The target is a Bacillus 8-oxo-dGTP diphosphatase, an enzyme that hydrolyzes an oxidized nucleotide. The site comprises an exposed strand near its N terminus, neighboring loops and a largely hydrophobic sheet face.

Target sequence: MTIPSYKLSVAICVLNKKGEILLVKNKIRGWEFPGGYVDYGETIGEAAVREVKEETGTDIRLTRFLGFEQNIEKQTLISIFEGVHLRGELKKSNETLDVGYFSETLAQQKITRPVYKERIRRCLNPAMIPFSIYYINN

Starting minibinder, 72 residues: MREHITITIYRDEDGRWDSEYDSKDGDPKNNELLGLIGLYLAKTQRQREKPSQETADEIQRILRRFKELMDQ

Predicted complex (target, then binder):
Amino acid sequence: MTIPSYKLSVAICVLNKKGEILLVKNKIRGWEFPGGYVDYGETIGEAAVREVKEETGTDIRLTRFLGFEQNIEKQTLISIFEGVHLRGELKKSNETLDVGYFSETLAQQKITRPVYKERIRRCLNPAMIPFSIYYINN
Amino acid sequence: MREHITITIYRDEDGRWDSEYDSKDGDPKNNELLGLIGLYLAKTQRQREKPSQETADEIQRILRRFKELMDQ
């Protein structure tokens, strides 16, 4: 009956050489992966690199596609990637309260939303990659 | 308002899900990736909770192809 439209977004599991995970603290959602919508005129990969740079000051190289998530309520498809830190000093954006690299254990303690906690677990489990997940809301 | 990329899925006259995407990017690799996303959305929209084995296999092929292109 209706024609659903999905916005495309990216979220990036960025790792440094110690294997720590890059998180940004959103004012409303709390700690999460850097990410955002894919803009007109850029590729999916370009959007991922751009979002990490804008939100954290970090240049990264994308290394793997990890999976898709669908947020049904928001009608958003999220492409999840792995990336590695290349250069840049961490610098929060105007839209974030904080930014940092954390061990998996610390990241799980900081993240408050269950969907984001499960996202980290899936991203770090080779047996689950590539994953296909949906949720109604988060 | 619509500066972000969207993908619209629809039912054709045969009752099959199909997709169209609103992008002007001329990058052939990115176009294939968007097509795979459209196909993924169409396949998952129909059988989200308990897909047939055939549909589950198709979803896995789409994910693997997408990964193949991105991991290059």
């Amino acid at each position: 009956m209706t024609i659903p439209s999905y916005k495309l977004s990216v979220a990036i599991c960025v790792l440094n050489k110690k294997g720590e995970i890059l998180l940004v603290k959103n004012k409303i959602r709390g700690w999460e992966f850097p990410g955002g919508y894919v803009d007109y005129g850029e590729t999916i990969g370009e959007a991922a690199v751009r979002e990490v740079k804008e939100e954290t000051g970090t240049d990264i190289r994308l290394t793997r596609f990890l999976g898709f998530e669908q947020n049904i309520e928001k009608q958003t498809l999220i492409s999840i990637f792995e990336g590695v830190h290349l250069r840049g000093e961490l610098k929060k954006s105007n839209e974030t309260l904080d930014v940092g690299y954390f061990s998996e254990t610390l990241a799980q303690q900081k993240i408050t939303r269950p969907v984001y906690k499960e996202r980290i677990r899936r991203c770090l489990n080779p047996a689950m990659i590539p994953f296909s997940i949906y949720y109604i809301n988060n | 308002m619509r500066e972000h990329i969207t993908i619209t899925i629809y039912r054709d006259e045969d009752g099959r899900w199909d997709s169209e995407y609103d992008s002007k990017d001329g990058d052939p690799k990115n176009n294939e990736l968007l097509g795979l996303i459209g196909l993924y959305l169409a396949k998952t929209q129909r059988q989200r909770e308990k897909p047939s084995q055939e549909t589950a296999d198709e979803i896995q092929r789409i994910l693997r192809r997408f990964k193949e292109l991105m991991d290059q």

The binder's first strand and the loop before it form backbone hydrogen bonds with target P4, Y6, L8, V38 and Y40. Helix 1 lies across target F68, Q70 and L77, while helix 2 covers target F65, F81 and P130. All structures and binding effects here are computed by a model, not measured. Each variant is compared with the parent, the best design so far, and substitutions always refer to the binder.

## Variant 1: I9→V/Y10→R

In strand 1, I9 touches target P4 and pairs with its backbone, while Y10 rests on target I3. The predicted effect is neutral, and the parent stays. V9 retains only the backbone bond, and R10 still reaches I3, suggesting that these particular side chains are dispensable.

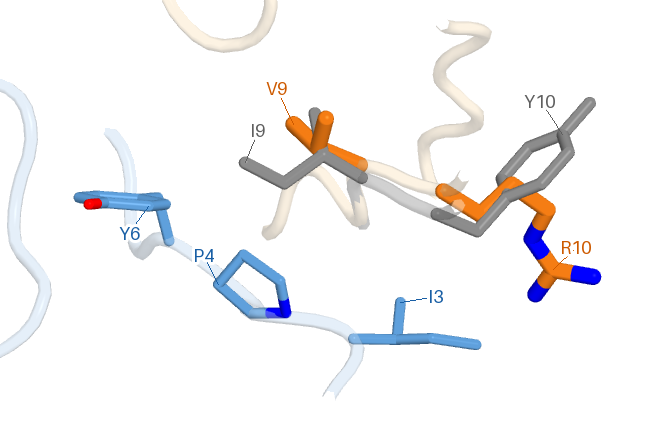
I9→V/Y10→R, with old side chains in gray, new ones in orange, and target I3, P4 and Y6 in blue. The close-ups each come from a single predicted structure, whose polar contacts are dashed; the description keeps to bonds found in a majority of the models.

## Variant 2: L63→A/D71→H

On helix 2, L63 sits against target F65, F68 and P130. D71 contacts target R64 and hydrogen-bonds to the F65 backbone. The calculation strongly disfavors the pair. No reliable pose emerges, so the cause is uncertain, though losing leucine's hydrophobic bulk is plausible.

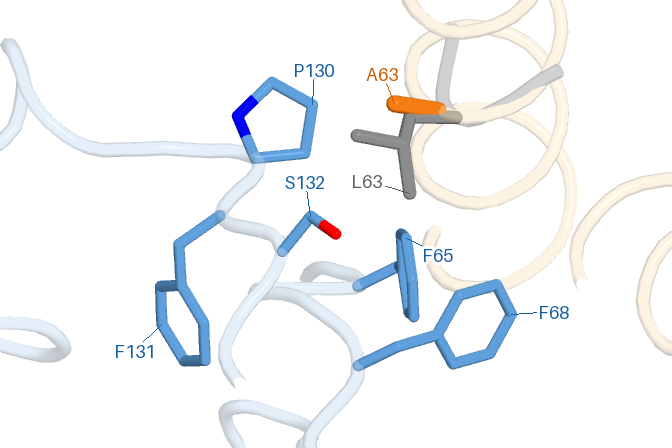
L63→A, laid onto the parent's pose, with target F65, F68 and P130.

## Variant 3: Q45→L/D71→E

Q45 on helix 1 hydrogen-bonds to target Y6, and D71 meets target R64 and F65. The variant comes out level with the parent. E71 preserves its contacts, but L45 only grazes target P4, and binder R48 loses its contacts with target Y6, Q70 and Y134. This polar network apparently contributes little.

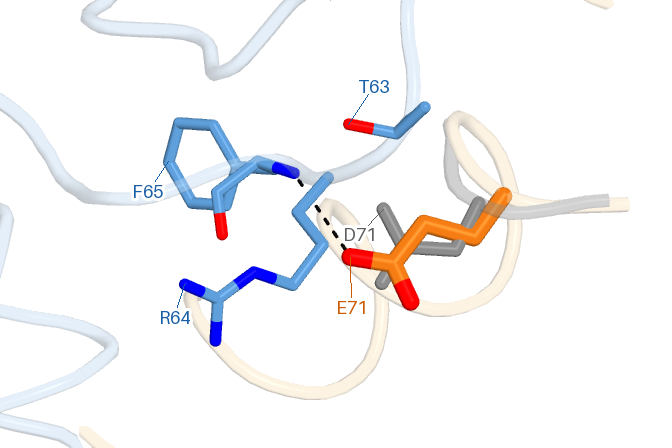
D71→E beside target T63, R64 and F65.

## Variant 4: E3→W/Y40→I

Binder loop residue E3 pairs with the backbone of target Y40. The binder's own Y40, on helix 1, contacts target F68, Q70, L77 and S132, hydrogen-bonding to the last. Together the substitutions are predicted to weaken binding greatly. W3 keeps the backbone bond and adds packing, whereas I40 reaches only F68. The missing ring is the likelier cause, although it is not tested alone.

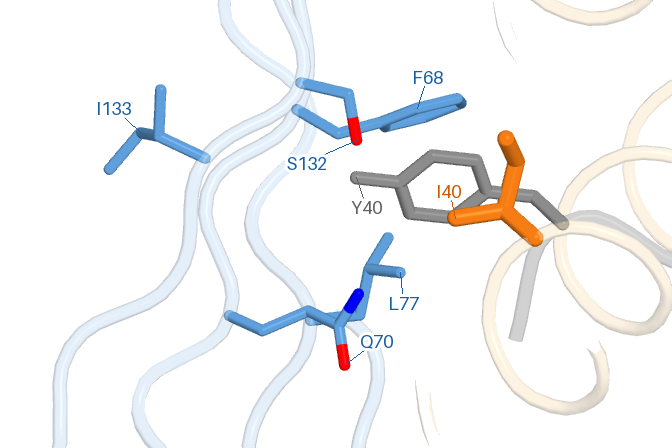
Y40→I among target F68, Q70, L77 and S132.

## Variant 5: L41→Y

L41 on helix 1 lies against target Y6, Q70 and L77. Predicted binding is essentially unchanged. Tyrosine touches the same residues, while binder Q45 and R48 lose their hydrogen bonds to Y6. There seems to be room for a ring, but no net benefit.

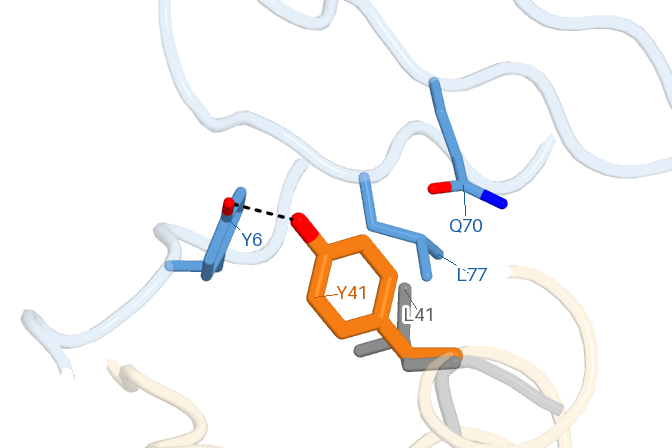
L41→Y with target Y6, Q70 and L77.

## Variant 6: I37→V/Y40→P

On helix 1, I37 contacts target L8, F68 and L77, next to the patch under binder Y40. By the model, this variant is far less likely to bind, and its placement is uncertain. Proline removes the aromatic ring and may distort the helix, though a cost from the smaller valine cannot be excluded.

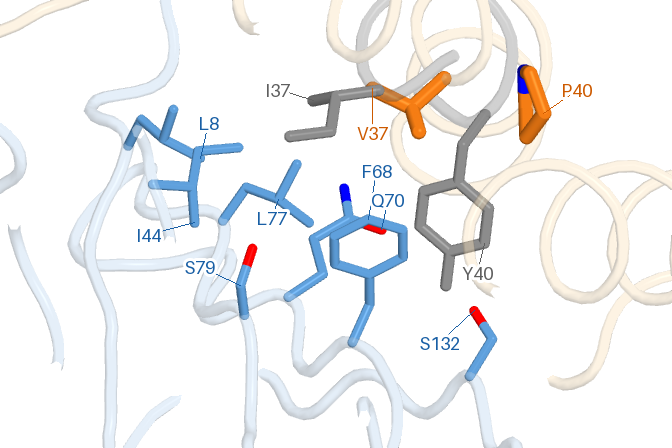
I37→V/Y40→P with target L8, F68, Q70 and L77.

## Variant 7: D71→E

The aspartate beside target R64 and F65 now changes alone. The calculation shows no preference. Glutamate maintains both the R64 contact and the bond to the F65 backbone, so the longer acid appears to do the same job.

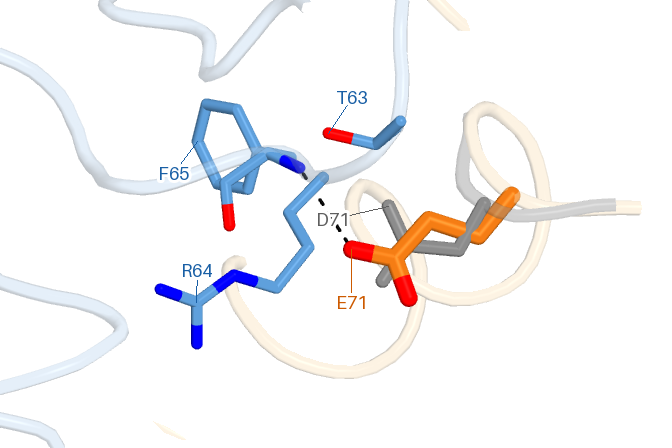
D71→E near target T63, R64 and F65.

## Variant 8: Y40→F

This substitution removes the hydroxyl that links binder Y40 to target S132. The prediction barely moves. F40 loses the hydrogen bond but still covers target F68, Q70, L77 and S132. Alongside the isoleucine and proline variants, this suggests that the ring matters more than its hydroxyl.

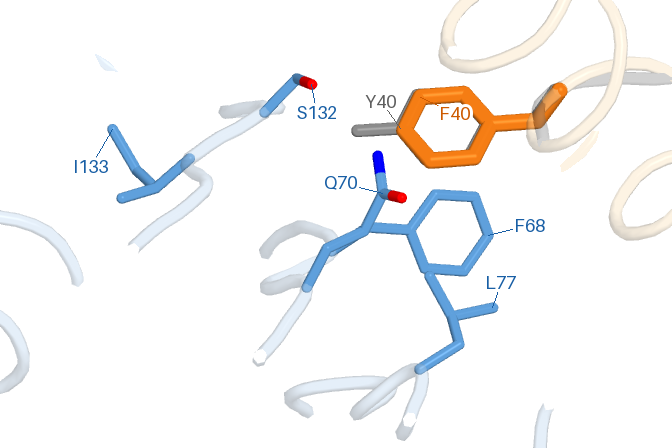
Y40→F with target F68, Q70, L77 and S132.

## Variant 9: Q60→K

Q60 on helix 2 only brushes target P130. Lysine is predicted to strengthen binding, and this variant becomes the parent. K60 makes no consistent target contact, and binder Q45 loses its bond to target Y6. The contacts do not explain the gain.

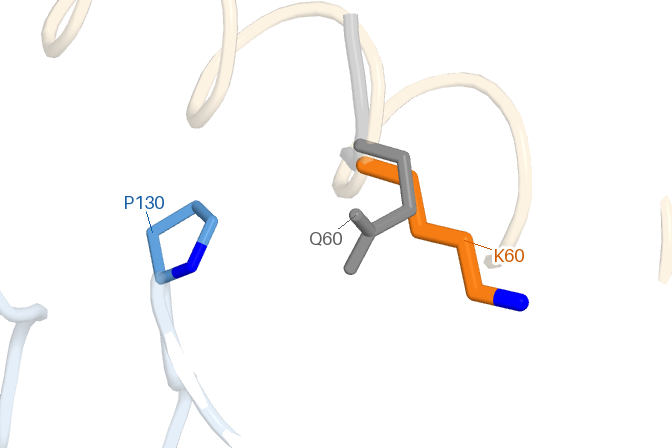
Q60→K and target P130.

## Variant 10: I5→V/F66→H

Loop residue I5 pairs with the backbones of target L8 and V38 and touches both, along with D39. F66 on helix 2 nestles among target I44, F65, F68 and F81. The predicted effect is strongly negative, with no dependable pose. A polar histidine probably suits that hydrophobic cluster poorly, but the two substitutions are not separated.

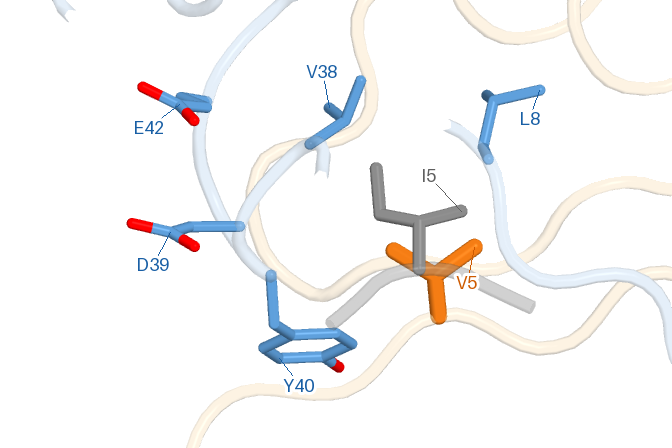
I5→V, laid onto the parent's pose, with target L8, V38 and D39.

## Variant 11: I7→P/L63→N

I7 in strand 1 pairs with the backbone of target Y6, and L63 contacts target F65, F68 and P130. The variant comes out far behind in the prediction. P7 keeps a backbone bond, while N63 loses F65 and bonds to the backbone of target F131. As in variant 2, reduced hydrophobic packing at position 63 may be costly, although proline could also strain the strand.

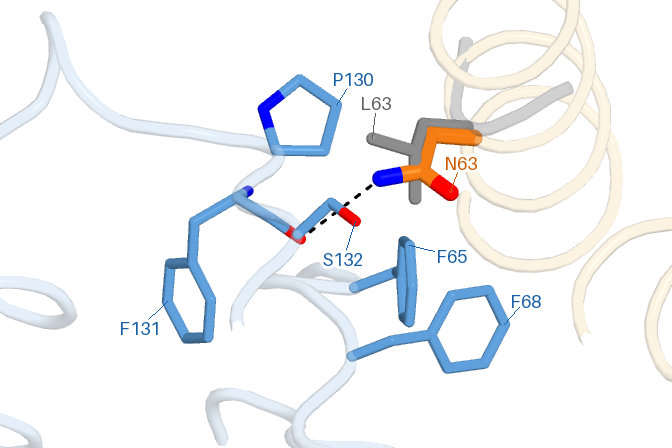
L63→N with target F65, F68, P130 and F131.

## Variant 12: I5→Q/I37→M

I5 lies against target L8, V38 and D39, and I37 against target L8, F68 and L77. The calculation favors the pair, which joins K60 in the new parent. Q5 retains its backbone bonds but leaves D39, and M37 additionally reaches target I44. Binder H4, T6 and K24 gain contacts with target K7, Y6 and Y40 respectively, while some other contacts disappear. A small resettling of the interface may explain the gain, and neither substitution can be credited alone.

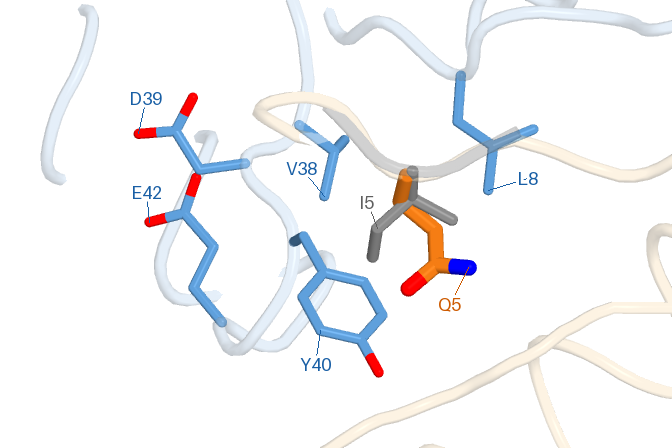
I5→Q beside target L8, V38 and D39.

## Variant 13: D22→Q/D71→N

Loop residue D22 hydrogen-bonds to target Y40, and D71 to the backbone of target F65. Predicted binding holds about steady. Both bonds disappear, leaving Q22 and N71 just skimming target Y40 and T63, respectively. Either these bonds matter little, or new packing elsewhere, on target T43 and F81, compensates.

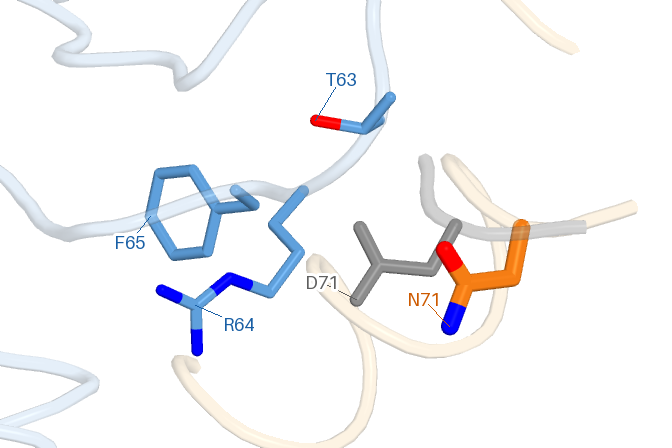
D71→N with target T63, R64 and F65.

## Variant 14: M37→A

M37 spans target L8, I44, F68 and L77. Alanine is neither favored nor disfavored by the calculation. A37 scarcely reaches F68 and L77, while binder F66 picks up I44. Methionine's bulk seems unnecessary in this parent, which cautions against attributing the gain in variant 12 to its reach.

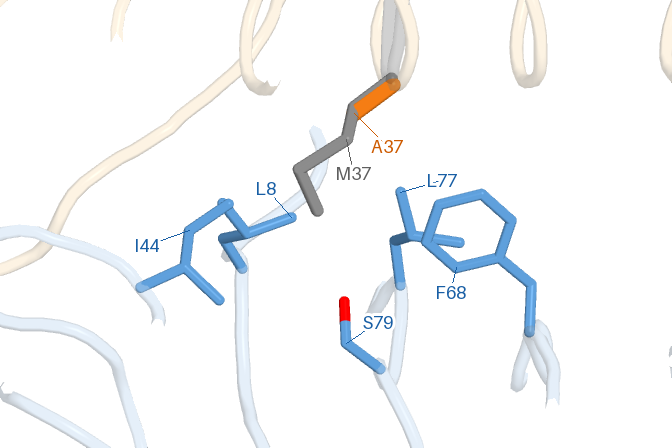
M37→A among target L8, I44, F68 and L77.

## Variant 15: S23→A

S23, in a binder loop, makes only glancing contact with target Y40. The predicted effect is negligible. Alanine remains equally peripheral, suggesting that the serine hydroxyl adds little.

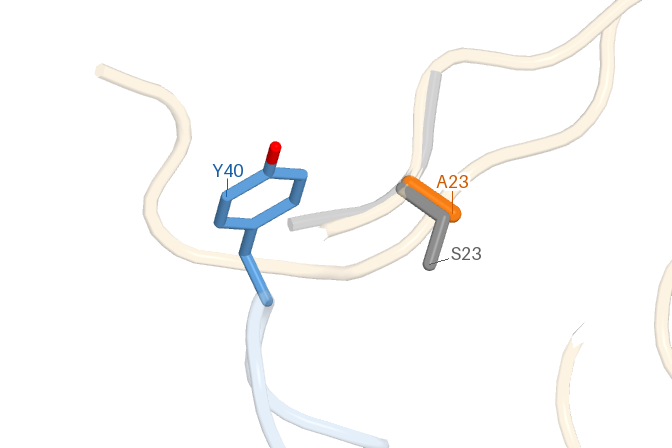
S23→A beside target Y40.

## Variant 16: H4→Q/M37→Q

Binder loop residue H4 rests on target K7 and Y37, while binder M37 contacts target L8, I44, F68 and L77. The variant roughly ties with the parent in the prediction. Q4 keeps only target Y37. Binder Q37 retains F68 and L77 and hydrogen-bonds to target S79, which may help accommodate its polar amide.

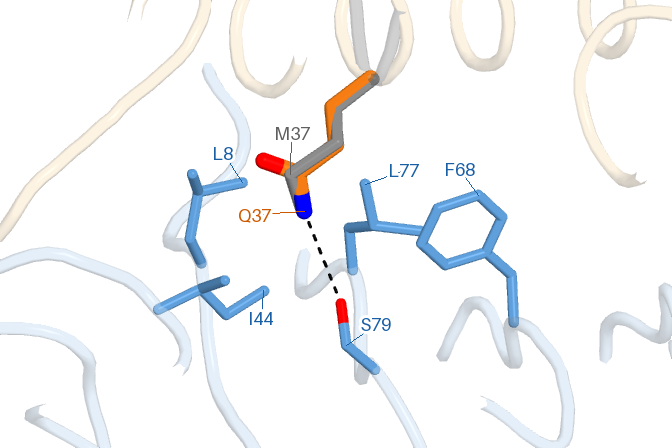
M37→Q with target F68, L77 and S79.

## Variant 17: H4→P/D71→F

H4 touches target K7 and Y37, and D71 meets target R64 and F65. The model finds this variant about as likely to bind as the parent. The proline preserves both contacts. F71 spreads over target L62, T63, R64, F65 and F81, but binder positions 67 and 71 lose their bonds to the F65 backbone. Added packing may simply offset lost hydrogen bonds.

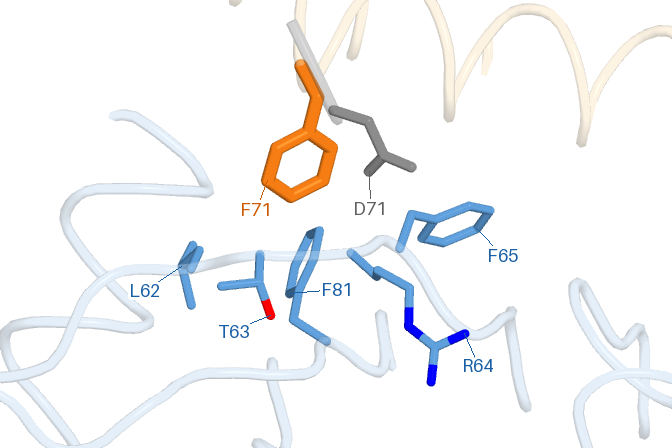
D71→F with target L62, T63, R64, F65 and F81.

## The resulting design

Variant 12 is the best overall. It carries I5→Q/I37→M/Q60→K and comes out far ahead of the start in the prediction, with a confidently modelled interface.

Final sequence: MREHQTITIYRDEDGRWDSEYDSKDGDPKNNELLGLMGLYLAKTQRQREKPSQETADEIKRILRRFKELMDQ

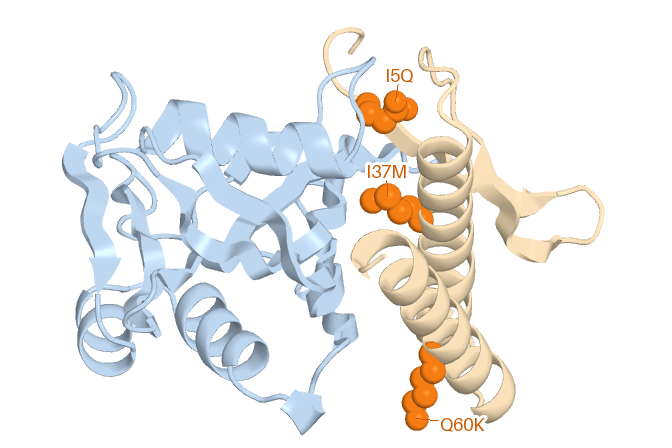
The final complex, with the target in pale blue, the binder in pale orange, and side chains that differ from the start as orange spheres.

## What the predictions favor

The favored binder pairs its backbone at positions 3, 5, 7 and 9 with the target's N-terminal segment and adjacent loop, and covers the hydrophobic face around target F65, F68 and L77 with two helices. The predictions support an aromatic ring, tyrosine or phenylalanine, at binder position 40. They also support keeping the large hydrophobic L63 and F66, although the losses at all three positions come from paired substitutions.

In the binder, Q5 with M37 is favored, yet alanine and glutamine are also tolerated at 37. K60 helps without an evident contact. Position 41 accepts leucine or tyrosine, and positions 4 and 71 accept varied chemistry. Individual side-chain hydrogen bonds at the rim appear expendable.

The changes to avoid are those seen in strongly disfavored variants: removing the ring at 40, placing small or polar residues at 63 or histidine at 66, and introducing proline within the paired strand or helix 1.